Scientist: The target is a Roadblock/LAMTOR2 domain-containing protein from Archaea: MKPFFQEFCDKVITLDKSIRFAGIADEDGKLMATAERKGLKPLLNPEERAQYAITAATRQYTRLRWEYLLGRINYAMSHYAKLIRATIPIADENSRLSYVLLLSFDVDGENVHNVIMKKIIPLVRKNMGKFLEEHTRTNP

The starting design is an 82-residue minibinder: GASERERNRREAERLALEMRRVSLESDSDQAVVDRTVRLVPGEAFDGFMEFYADYLEEHAGEFTIPELFLLARVFRKFVEAR

Predicted structure:
Amino acid sequence: MKPFFQEFCDKVITLDKSIRFAGIADEDGKLMATAERKGLKPLLNPEERAQYAITAATRQYTRLRWEYLLGRINYAMSHYAKLIRATIPIADENSRLSYVLLLSFDVDGENVHNVIMKKIIPLVRKNMGKFLEEHTRTNP
Amino acid sequence: GASERERNRREAERLALEMRRVSLESDSDQAVVDRTVRLVPGEAFDGFMEFYADYLEEHAGEFTIPELFLLARVFRKFVEAR
């Protein structure tokens, strides 16, 4: 567990009460850090969480290929009956994936779009340099 | 159409089966990935990319976590080579 990734996840979980989970996976879907809302019983067991991280990272490649035309992707969201999930790719200026931020929200969370765009995305962008430095350090 | 989707499904299933067979013969994850990526179809690239992501999500429970990592790395390596 790396100090920066864990600190980031811990911070994200405090940004809004609707946030249930924050995790960072690398470009292959390996979980680097996770944080959960205090007192919450996770809906996914550890194996299911690993499956999700891997497939979520894989999915980002189909989205990032369009950035040359559409600009930087902000997030993608899946709205289930029991859970809202979102992903934010963390990619370099060439649209190559370094990490993906994995998020879960209460299904009845108000204005999840604004939480993501006004609170979470700014925090990600503020820390882009640290993310990219960390990726370079571990992938020389 | 329906025949293209069925072809993509068979190709994804074939890649997964071949990855497993290569794993039994190989000494390293990198060798498994390198050999498996050669079997990814070159045609209909965009259609297959979306389908492959769907396939891994829908069938993730049919693989061990190490196997799922290998399948994801095959996809990434193929995408990066193009």
């Amino acid at each position: 567990m790396k100090p920066f990734f864990q600190e980031f996840c811990d911070k994200v979980i405090t940004l809004d009460k609707s946030i249930r989970f924050a995790g960072i996976a690398d470009e292959d879907g390996k979980l680097m850090a996770t944080a959960e809302r205090k007192g919450l019983k996770p809906l996914l067991n550890p194996e299911e969480r690993a499956q999700y991280a891997i497939t979520a990272a894989t999915r980002q490649y189909t989205r990032l290929r369009w950035e040359y035309l559409l600009g930087r992707i902000n997030y993608a969201m899946s709205h289930y009956a029991k859970l809202i999930r979102a992903t934010i790719p963390i990619a370099d200026e060439n649209s190559r994936l370094s990490y993906v931020l994995l998020l879960s929200f209460d299904v009845d969370g108000e204005n999840v779009h604004n939480v993501i765009m006004k609170k979470i995305i700014p925090l990600v962008r503020k820390n882009m340099g640290k993310f990219l430095e960390e990726h370079t350090r571990t992938n020389p | 159409g329906a025949s293209e989707r069925e072809r993509n499904r068979r190709e994804a299933e074939r890649l997964a089966l071949e990855m497993r067979r290569v794993s039994l013969e190989s000494d390293s994850d990198q060798a498994v990935v390198d050999r498996t990526v050669r079997l990814v179809p070159g045609e209909a690239f965009d259609g297959f990319m979306e389908f492959y992501a769907d396939y891994l999500e829908e069938h993730a429970g049919e693989f061990t976590i190490p196997e799922l990592f290998l399948l994801a790395r095959v996809f990434r390596k193929f995408v990066e080579a193009r």

Where do they meet?

Colleague: Binder helices 3 and 4 lie against a helical surface spanning target E47 to W66, and against target loops at E27–K30 and R96–L97. All structures and binding changes here are computed predictions, not measurements. Each mutant is built on the best design so far, the incumbent, and compared with it.

Scientist: Suppose we introduce A60→P and F69→L. A60 in helix 3 touches target Q51, and F69 in helix 4 covers target D28, G29, K30 and I54. What happens to binding?

Colleague: Predicted binding drops sharply. P60 hardly reaches Q51, and L69 keeps only K30 and I54. Proline may distort the helix, though the mutations can't be judged separately.

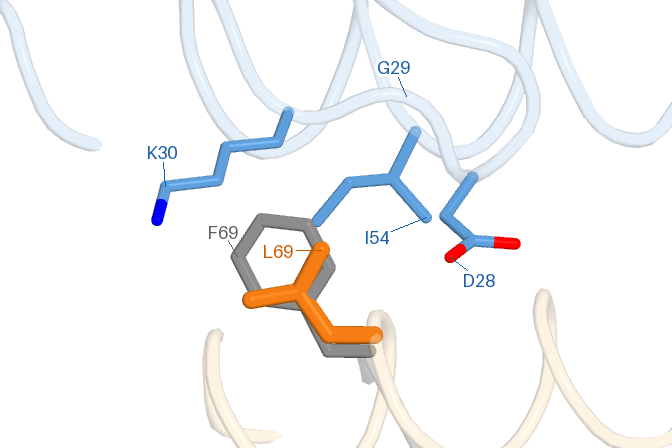
F69→L beside target D28, G29, K30 and I54, with the old side chain gray, the new orange and target residues blue. Only one of the repeated predictions is pictured each time, with dashes for its possible hydrogen bonds; some don't hold up in repeat predictions, and the text doesn't count them.

Scientist: Do R73→K, F75→A and R76→E help or hurt? In helix 4, R73 touches target D28, F75 rests on target T58 and Y61, and R76 meets target E27 and Y61 while salt-bridging D28.

Colleague: They hurt, in the prediction. K73 gains a salt bridge to D28, but A75 leaves its partners nearly uncovered, and E76 puts negative charge beside E27 and D28. Lost packing and repulsion probably outweigh the gain.

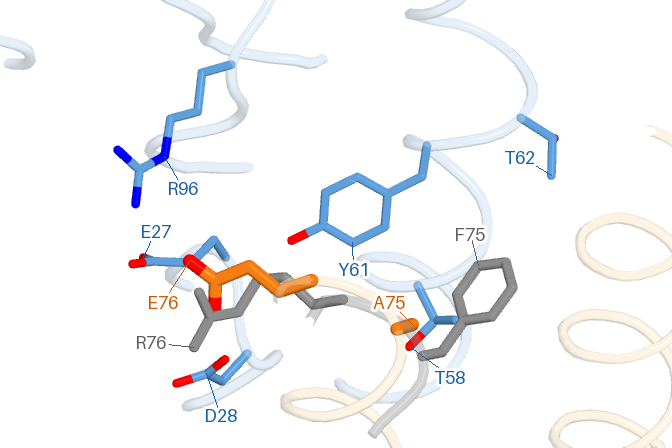
R76→E and F75→A near target E27, D28, T58 and Y61.

Scientist: Tell me whether I65→Q, R76→M and E80→R affect binding. Along helix 4, I65 touches target E47, A50 and Q51, R76 pairs with target D28, and E80 with target R96.

Colleague: They seem to: modelled binding weakens greatly. Q65 keeps only A50, and M76 loses the salt bridge. R80 pairs with target E27 and hydrogen-bonds to target R96 and L97, apparently without making up the losses.

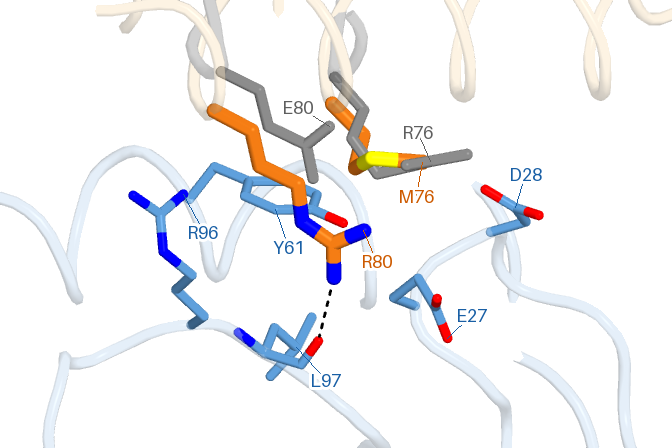
R76→M and E80→R near target E27, D28, R96 and L97.

Scientist: Would you expect M49→D and L68→V to destabilise the complex? M49 in helix 3 lies against target T62 and R65, and L68 in helix 4 against target Q51 and I54.

Colleague: Yes, severe destabilisation is predicted. D49 salt-bridges R65, but binder D46 and E50 lose their bridges to target R65 and R59, and V68 retains only I54. The longer hydrophobic side chains may help seat both helices.

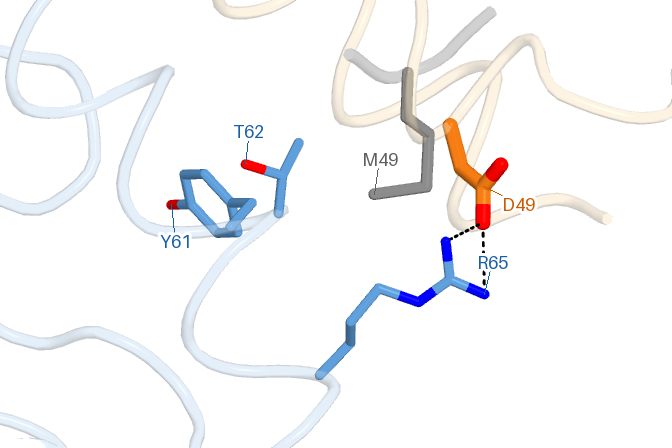
M49→D beside target Y61, T62 and R65.

Scientist: Verdict on Y52→F and E80→Y? Y52 in helix 3 has no lasting target contact, while E80 salt-bridges target R96.

Colleague: Predicted to be beneficial, so this becomes the incumbent. F52 still lacks a partner. Y80 lies against target Y61 and R96 and hydrogen-bonds to the backbone of target L97. A ring with a polar tip may suit that spot, though F52 could contribute indirectly.

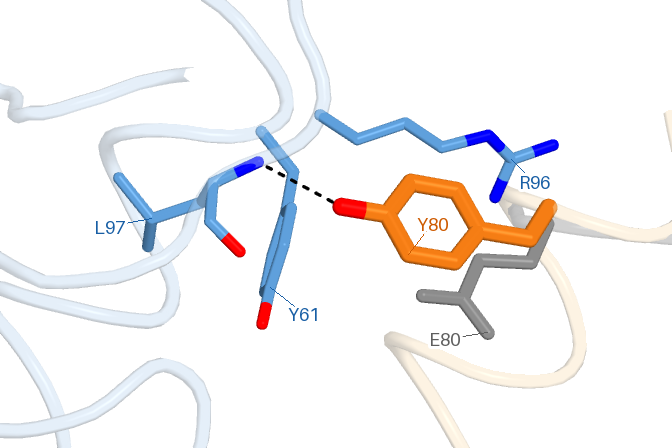
E80→Y beside target Y61, R96 and L97.

Scientist: What happens with T36→A, F52→Y and Y80→E? T36 in helix 2 and F52 have no regular target partner, while Y80 meets target Y61, R96 and L97.

Colleague: Predicted binding stays about level, and the incumbent remains. E80 regains its bridge to R96. Undoing both earlier mutations costs little here, so either A36 compensates or their advantage is uncertain.

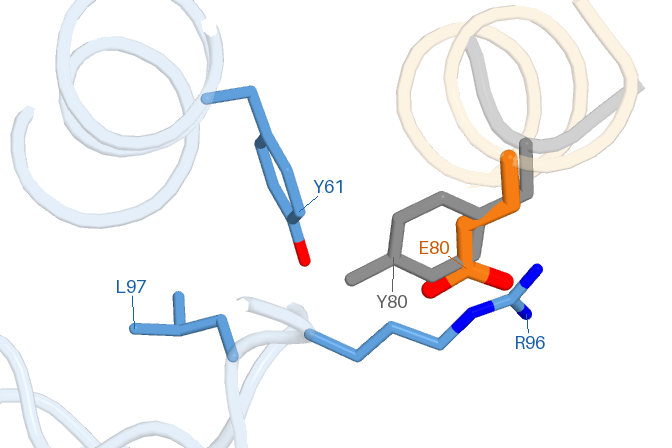
Y80→E beside target Y61, R96 and L97.

Scientist: Do G61→D and F69→L help or hurt? Binder G61 in helix 3 grazes target Q51, and F69 covers target D28–K30 and I54.

Colleague: They're predicted to hurt. D61 stays marginal, and L69 loses target G29. Leucine may cover the loop less well in this design, or replacing glycine may strain the backbone.

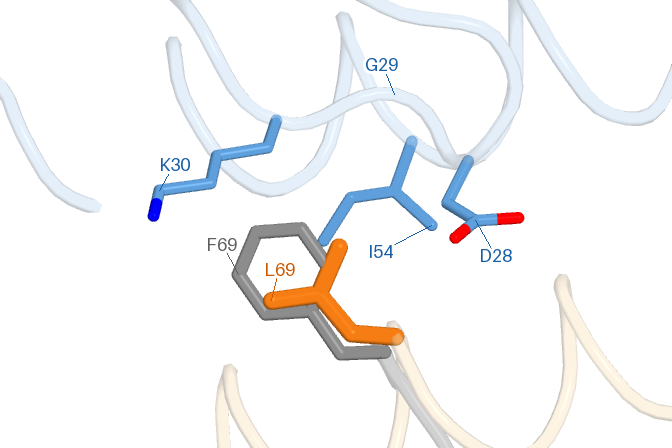
F69→L against target D28, G29, K30 and I54.

Scientist: Tell me whether N8→E and R14→E in helix 1, with P66→A in helix 4, affect binding. None of these positions consistently touches the target.

Colleague: They don't appear to in the prediction, so they aren't kept. Binder M49 picks up target Y61, but the new side chains stay out of the interface, which may explain the indifference.

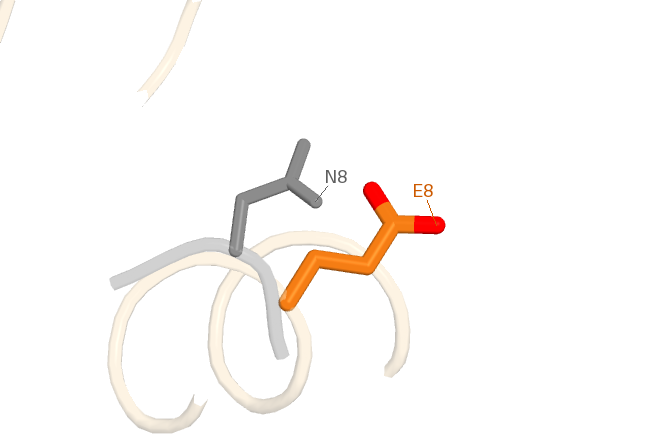
N8→E, with the old binder laid onto the new pose and no target residue close enough to draw.

Scientist: Would E50→S, L68→T and R76→Y destabilise the complex? E50 in helix 3 bridges target R59 and touches target T62, L68 meets target Q51 and I54, and R76 bridges target D28.

Colleague: Yes, the predicted loss is large. The binder can't be placed reliably, so the new contacts are unknown. Removing charge pairing and hydrophobic bulk together is a plausible cause.

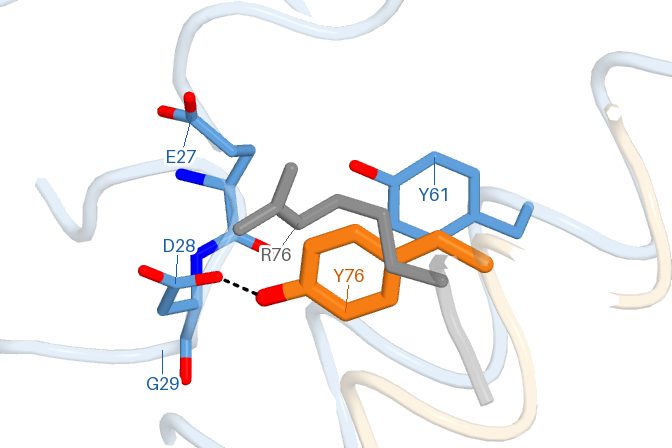
R76→Y with target E27, D28, G29 and Y61.

Scientist: Verdict on V40→I, G61→D and F69→R? V40 is a loop residue without a target partner, G61 skims target Q51, and F69 covers target D28–K30 and I54.

Colleague: Neutral, as computed, so the incumbent stays. R69 touches D28 and I54 and hydrogen-bonds to the D28 backbone, while binder R76 gains a bond to target E27's backbone. These polar contacts may offset the missing ring.

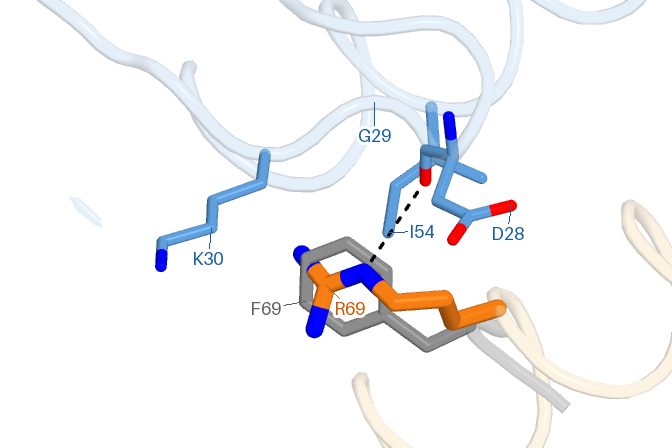
F69→R beside target D28, G29, K30 and I54.

Scientist: Suppose we introduce A44→V and F69→L. A44 in helix 3 is outside the interface, and F69 spans target D28–K30 and I54. What happens?

Colleague: Predicted binding decreases. V44 finds no target partner, and L69 loses target G29. Either reduced loop coverage or valine's poor fit to a helix could be responsible.

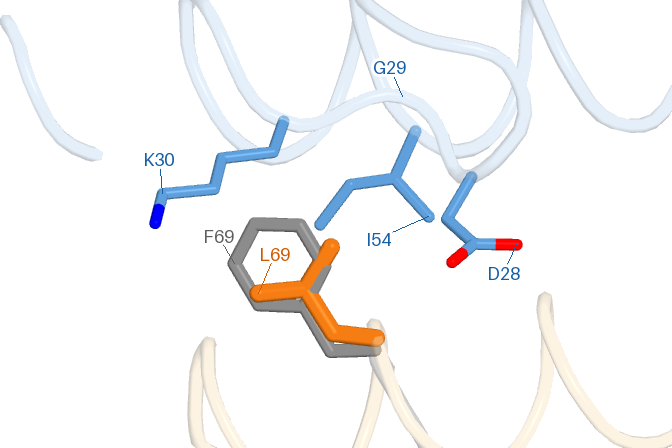
F69→L near target D28, G29, K30 and I54.

Scientist: Do A60→N and R73→H help or hurt? A60 rests on target Q51, and R73 on target D28.

Colleague: They hurt predicted binding. N60 adds target T55 and H73 hydrogen-bonds to D28, while binder E57 loses T55. The contacts don't clearly explain the decline.

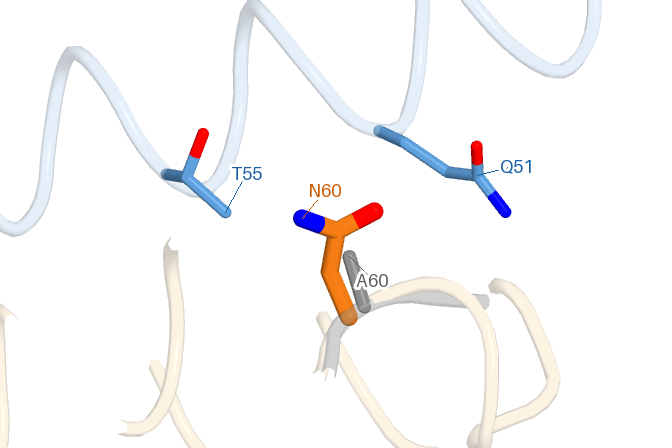
A60→N beside target Q51 and T55.

Scientist: Tell me whether D46→S, F69→L and A72→G affect binding. D46 in helix 3 bridges target R65, F69 covers target D28–K30 and I54, and A72 in helix 4 brushes target D28, I54 and T58.

Colleague: They seem to: modelled binding weakens. S46 loses the bridge, L69 keeps only K30 and I54, and G72 no longer reaches I54. All three remove side-chain material, and glycine may also loosen the helix.

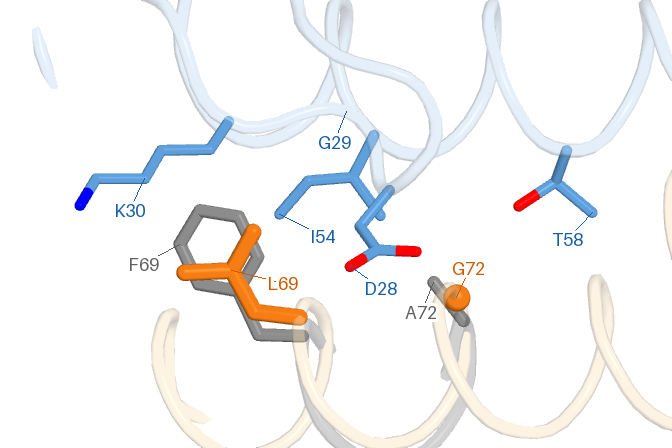
F69→L and A72→G near target D28, K30, I54 and T58.

Scientist: Would D46→Y and F69→H destabilise the complex? Again, D46 pairs with target R65, and F69 lies on target D28–K30 and I54.

Colleague: Yes, that's the prediction. Y46 leans on R65 without a salt bridge. H69 keeps much of the packing and hydrogen-bonds to the D28 backbone, so the lost charge pair is a reasonable suspect, though it isn't isolated.

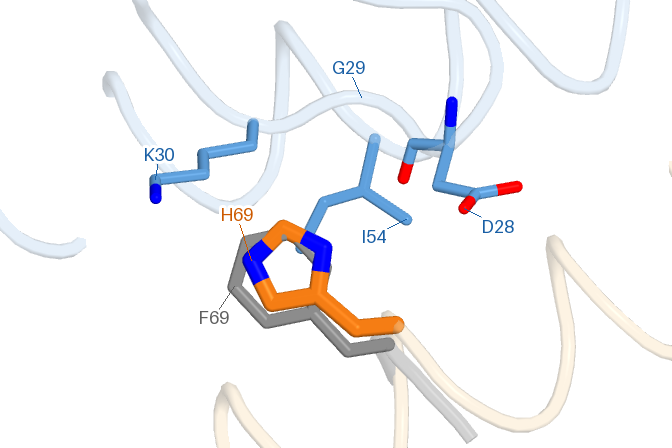
F69→H beside target D28, G29, K30 and I54.

Scientist: Verdict on I65→S and F69→Q? Binder I65 sits against target E47, A50 and Q51, and F69 against target D28–K30 and I54.

Colleague: Strongly detrimental, as modelled. S65 only skims the surface, Q69 holds just I54, and binder A60 loses Q51. These polar replacements probably leave the start of helix 4 poorly anchored.

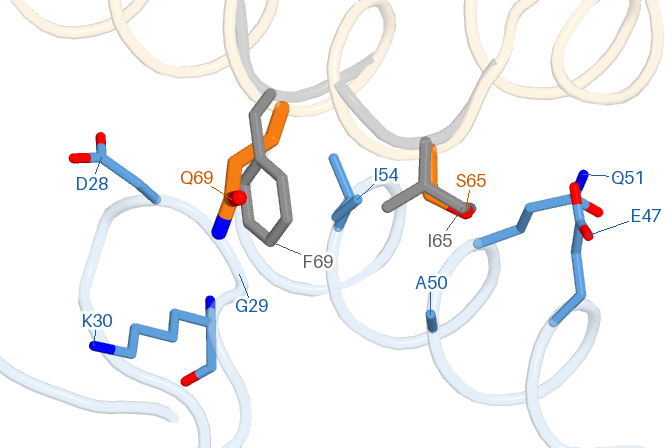
F69→Q and I65→S near target D28–K30, E47, A50, Q51 and I54.

Scientist: What happens with N8→E and T36→F? These positions in helices 1 and 2 make no persistent target contact.

Colleague: Predicted binding increases, and this becomes the incumbent. Neither new residue engages the target. Binder M49 gains target Y61 and binder E57 loses target T55, which hardly explains it. Since E8 also appears in a neutral mutant, F36 may be acting through the binder's fold, but that is unproven.

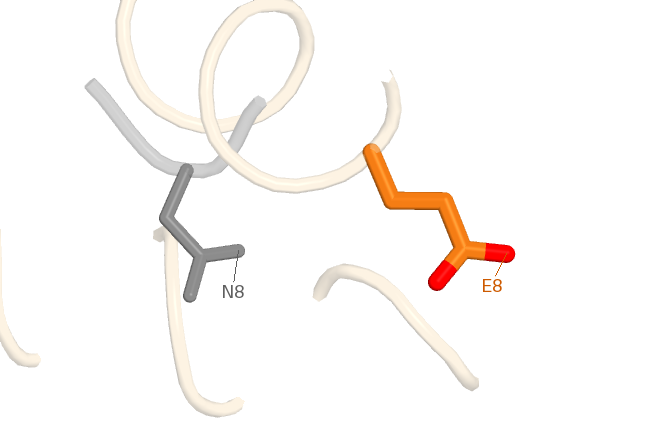
N8→E, with the old binder overlaid on the new pose and no target residue near enough to show.

Scientist: Do R20→I, V37→N and F69→L help or hurt? R20 in helix 1 and V37 in helix 2 lack target partners, and F69 covers target D28–K30 and I54.

Colleague: They help, by prediction, and all three join the incumbent. I20 and N37 remain off the interface, and L69 keeps D28, K30 and I54. Binder F52, E57 and A72 gain contacts with target T58, T55 and D28, respectively, suggesting the helices settle differently. L69 also appears in losing mutants, so its effect may depend on the surrounding sequence, or its companions may supply the gain.

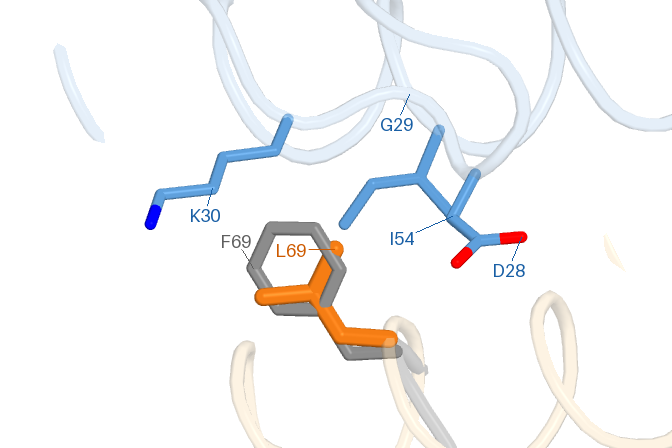
F69→L alongside target D28, G29, K30 and I54.

Scientist: Tell me whether L56→S and A72→R affect binding. L56 in helix 3 touches target T58, and A72 touches target D28.

Colleague: They seem to: predicted binding falls steeply. S56 scarcely reaches T58, although R72 contacts target D28 and I54 and hydrogen-bonds to target T58, Y61 and the E27 backbone. Burying a bulky charge while removing a leucine may cost more than those bonds return.

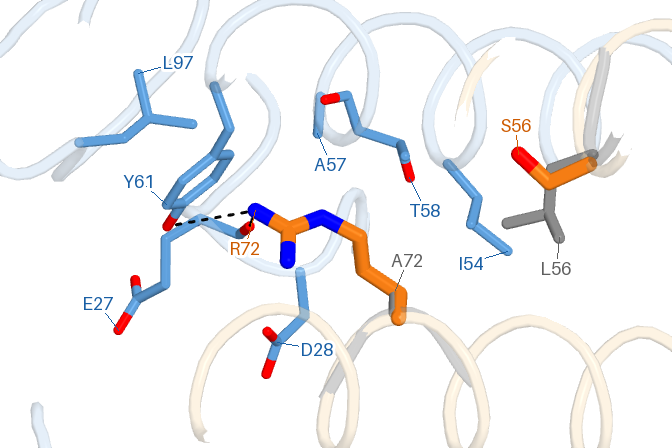
A72→R and L56→S among target E27, D28, I54, T58 and Y61.

Scientist: Would G61→D and V74→R destabilise the complex? G61 grazes target Q51, and V74 in helix 4 has no regular target contact.

Colleague: No, predicted stability stays about the same, and the incumbent stands. D61 still only grazes Q51 and R74 finds no partner, so both positions seem able to tolerate charge.

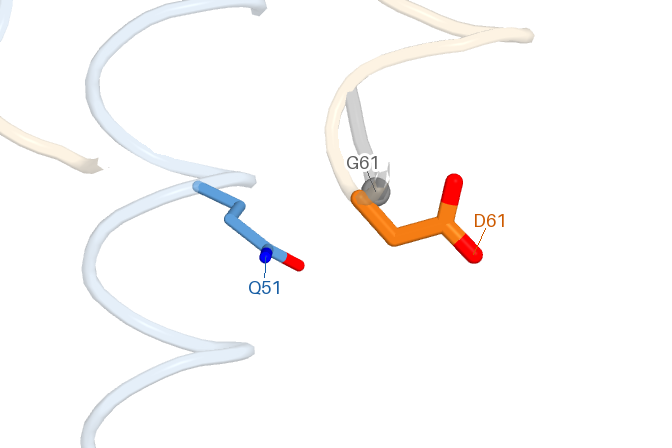
G61→D beside target Q51.

Scientist: Which design comes out best overall?

Colleague: The one carrying N8→E, R20→I, T36→F, V37→N, Y52→F, F69→L and E80→Y. Its interface is confidently modelled, and it is predicted to bind far better than the start: GASERERERREAERLALEMIRVSLESDSDQAVVDRFNRLVPGEAFDGFMEFFADYLEEHAGEFTIPELLLLARVFRKFVYAR

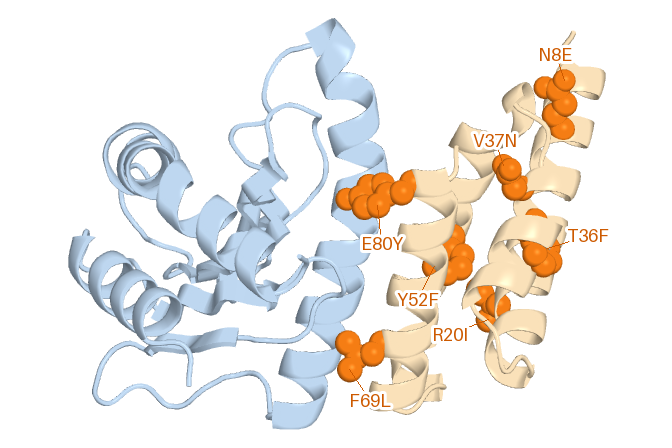
The final complex, target pale blue and binder pale orange, with side chains that differ from the start as orange spheres.

Scientist: So what does this target want from a binder?

Colleague: The predictions favor hydrophobic packing flanked by matched charges. Binder M49, F52, L56, I65, L68 and F75 cover the target's helical surface from A50 to T62. Acidic binder residues D46, E50, D54 and E57 meet target R65 and R59, while binder R76 pairs with target D28. Tyrosine at binder position 80 appears to suit target Y61, R96 and L97, though its advantage is uncertain. Binder position 69 can cover target D28 and I54 with phenylalanine or, in some settings, leucine or arginine. Positions outside the interface may matter too.

Because the mutations come in groups, individual lessons are inferences. Still, the predictions favor keeping alanine at binder positions 60 and 72, and avoiding acid beside target E27 and D28, loss of the helix 3 salt bridges, and small or polar replacements at binder positions 49, 56, 65, 68 and 75.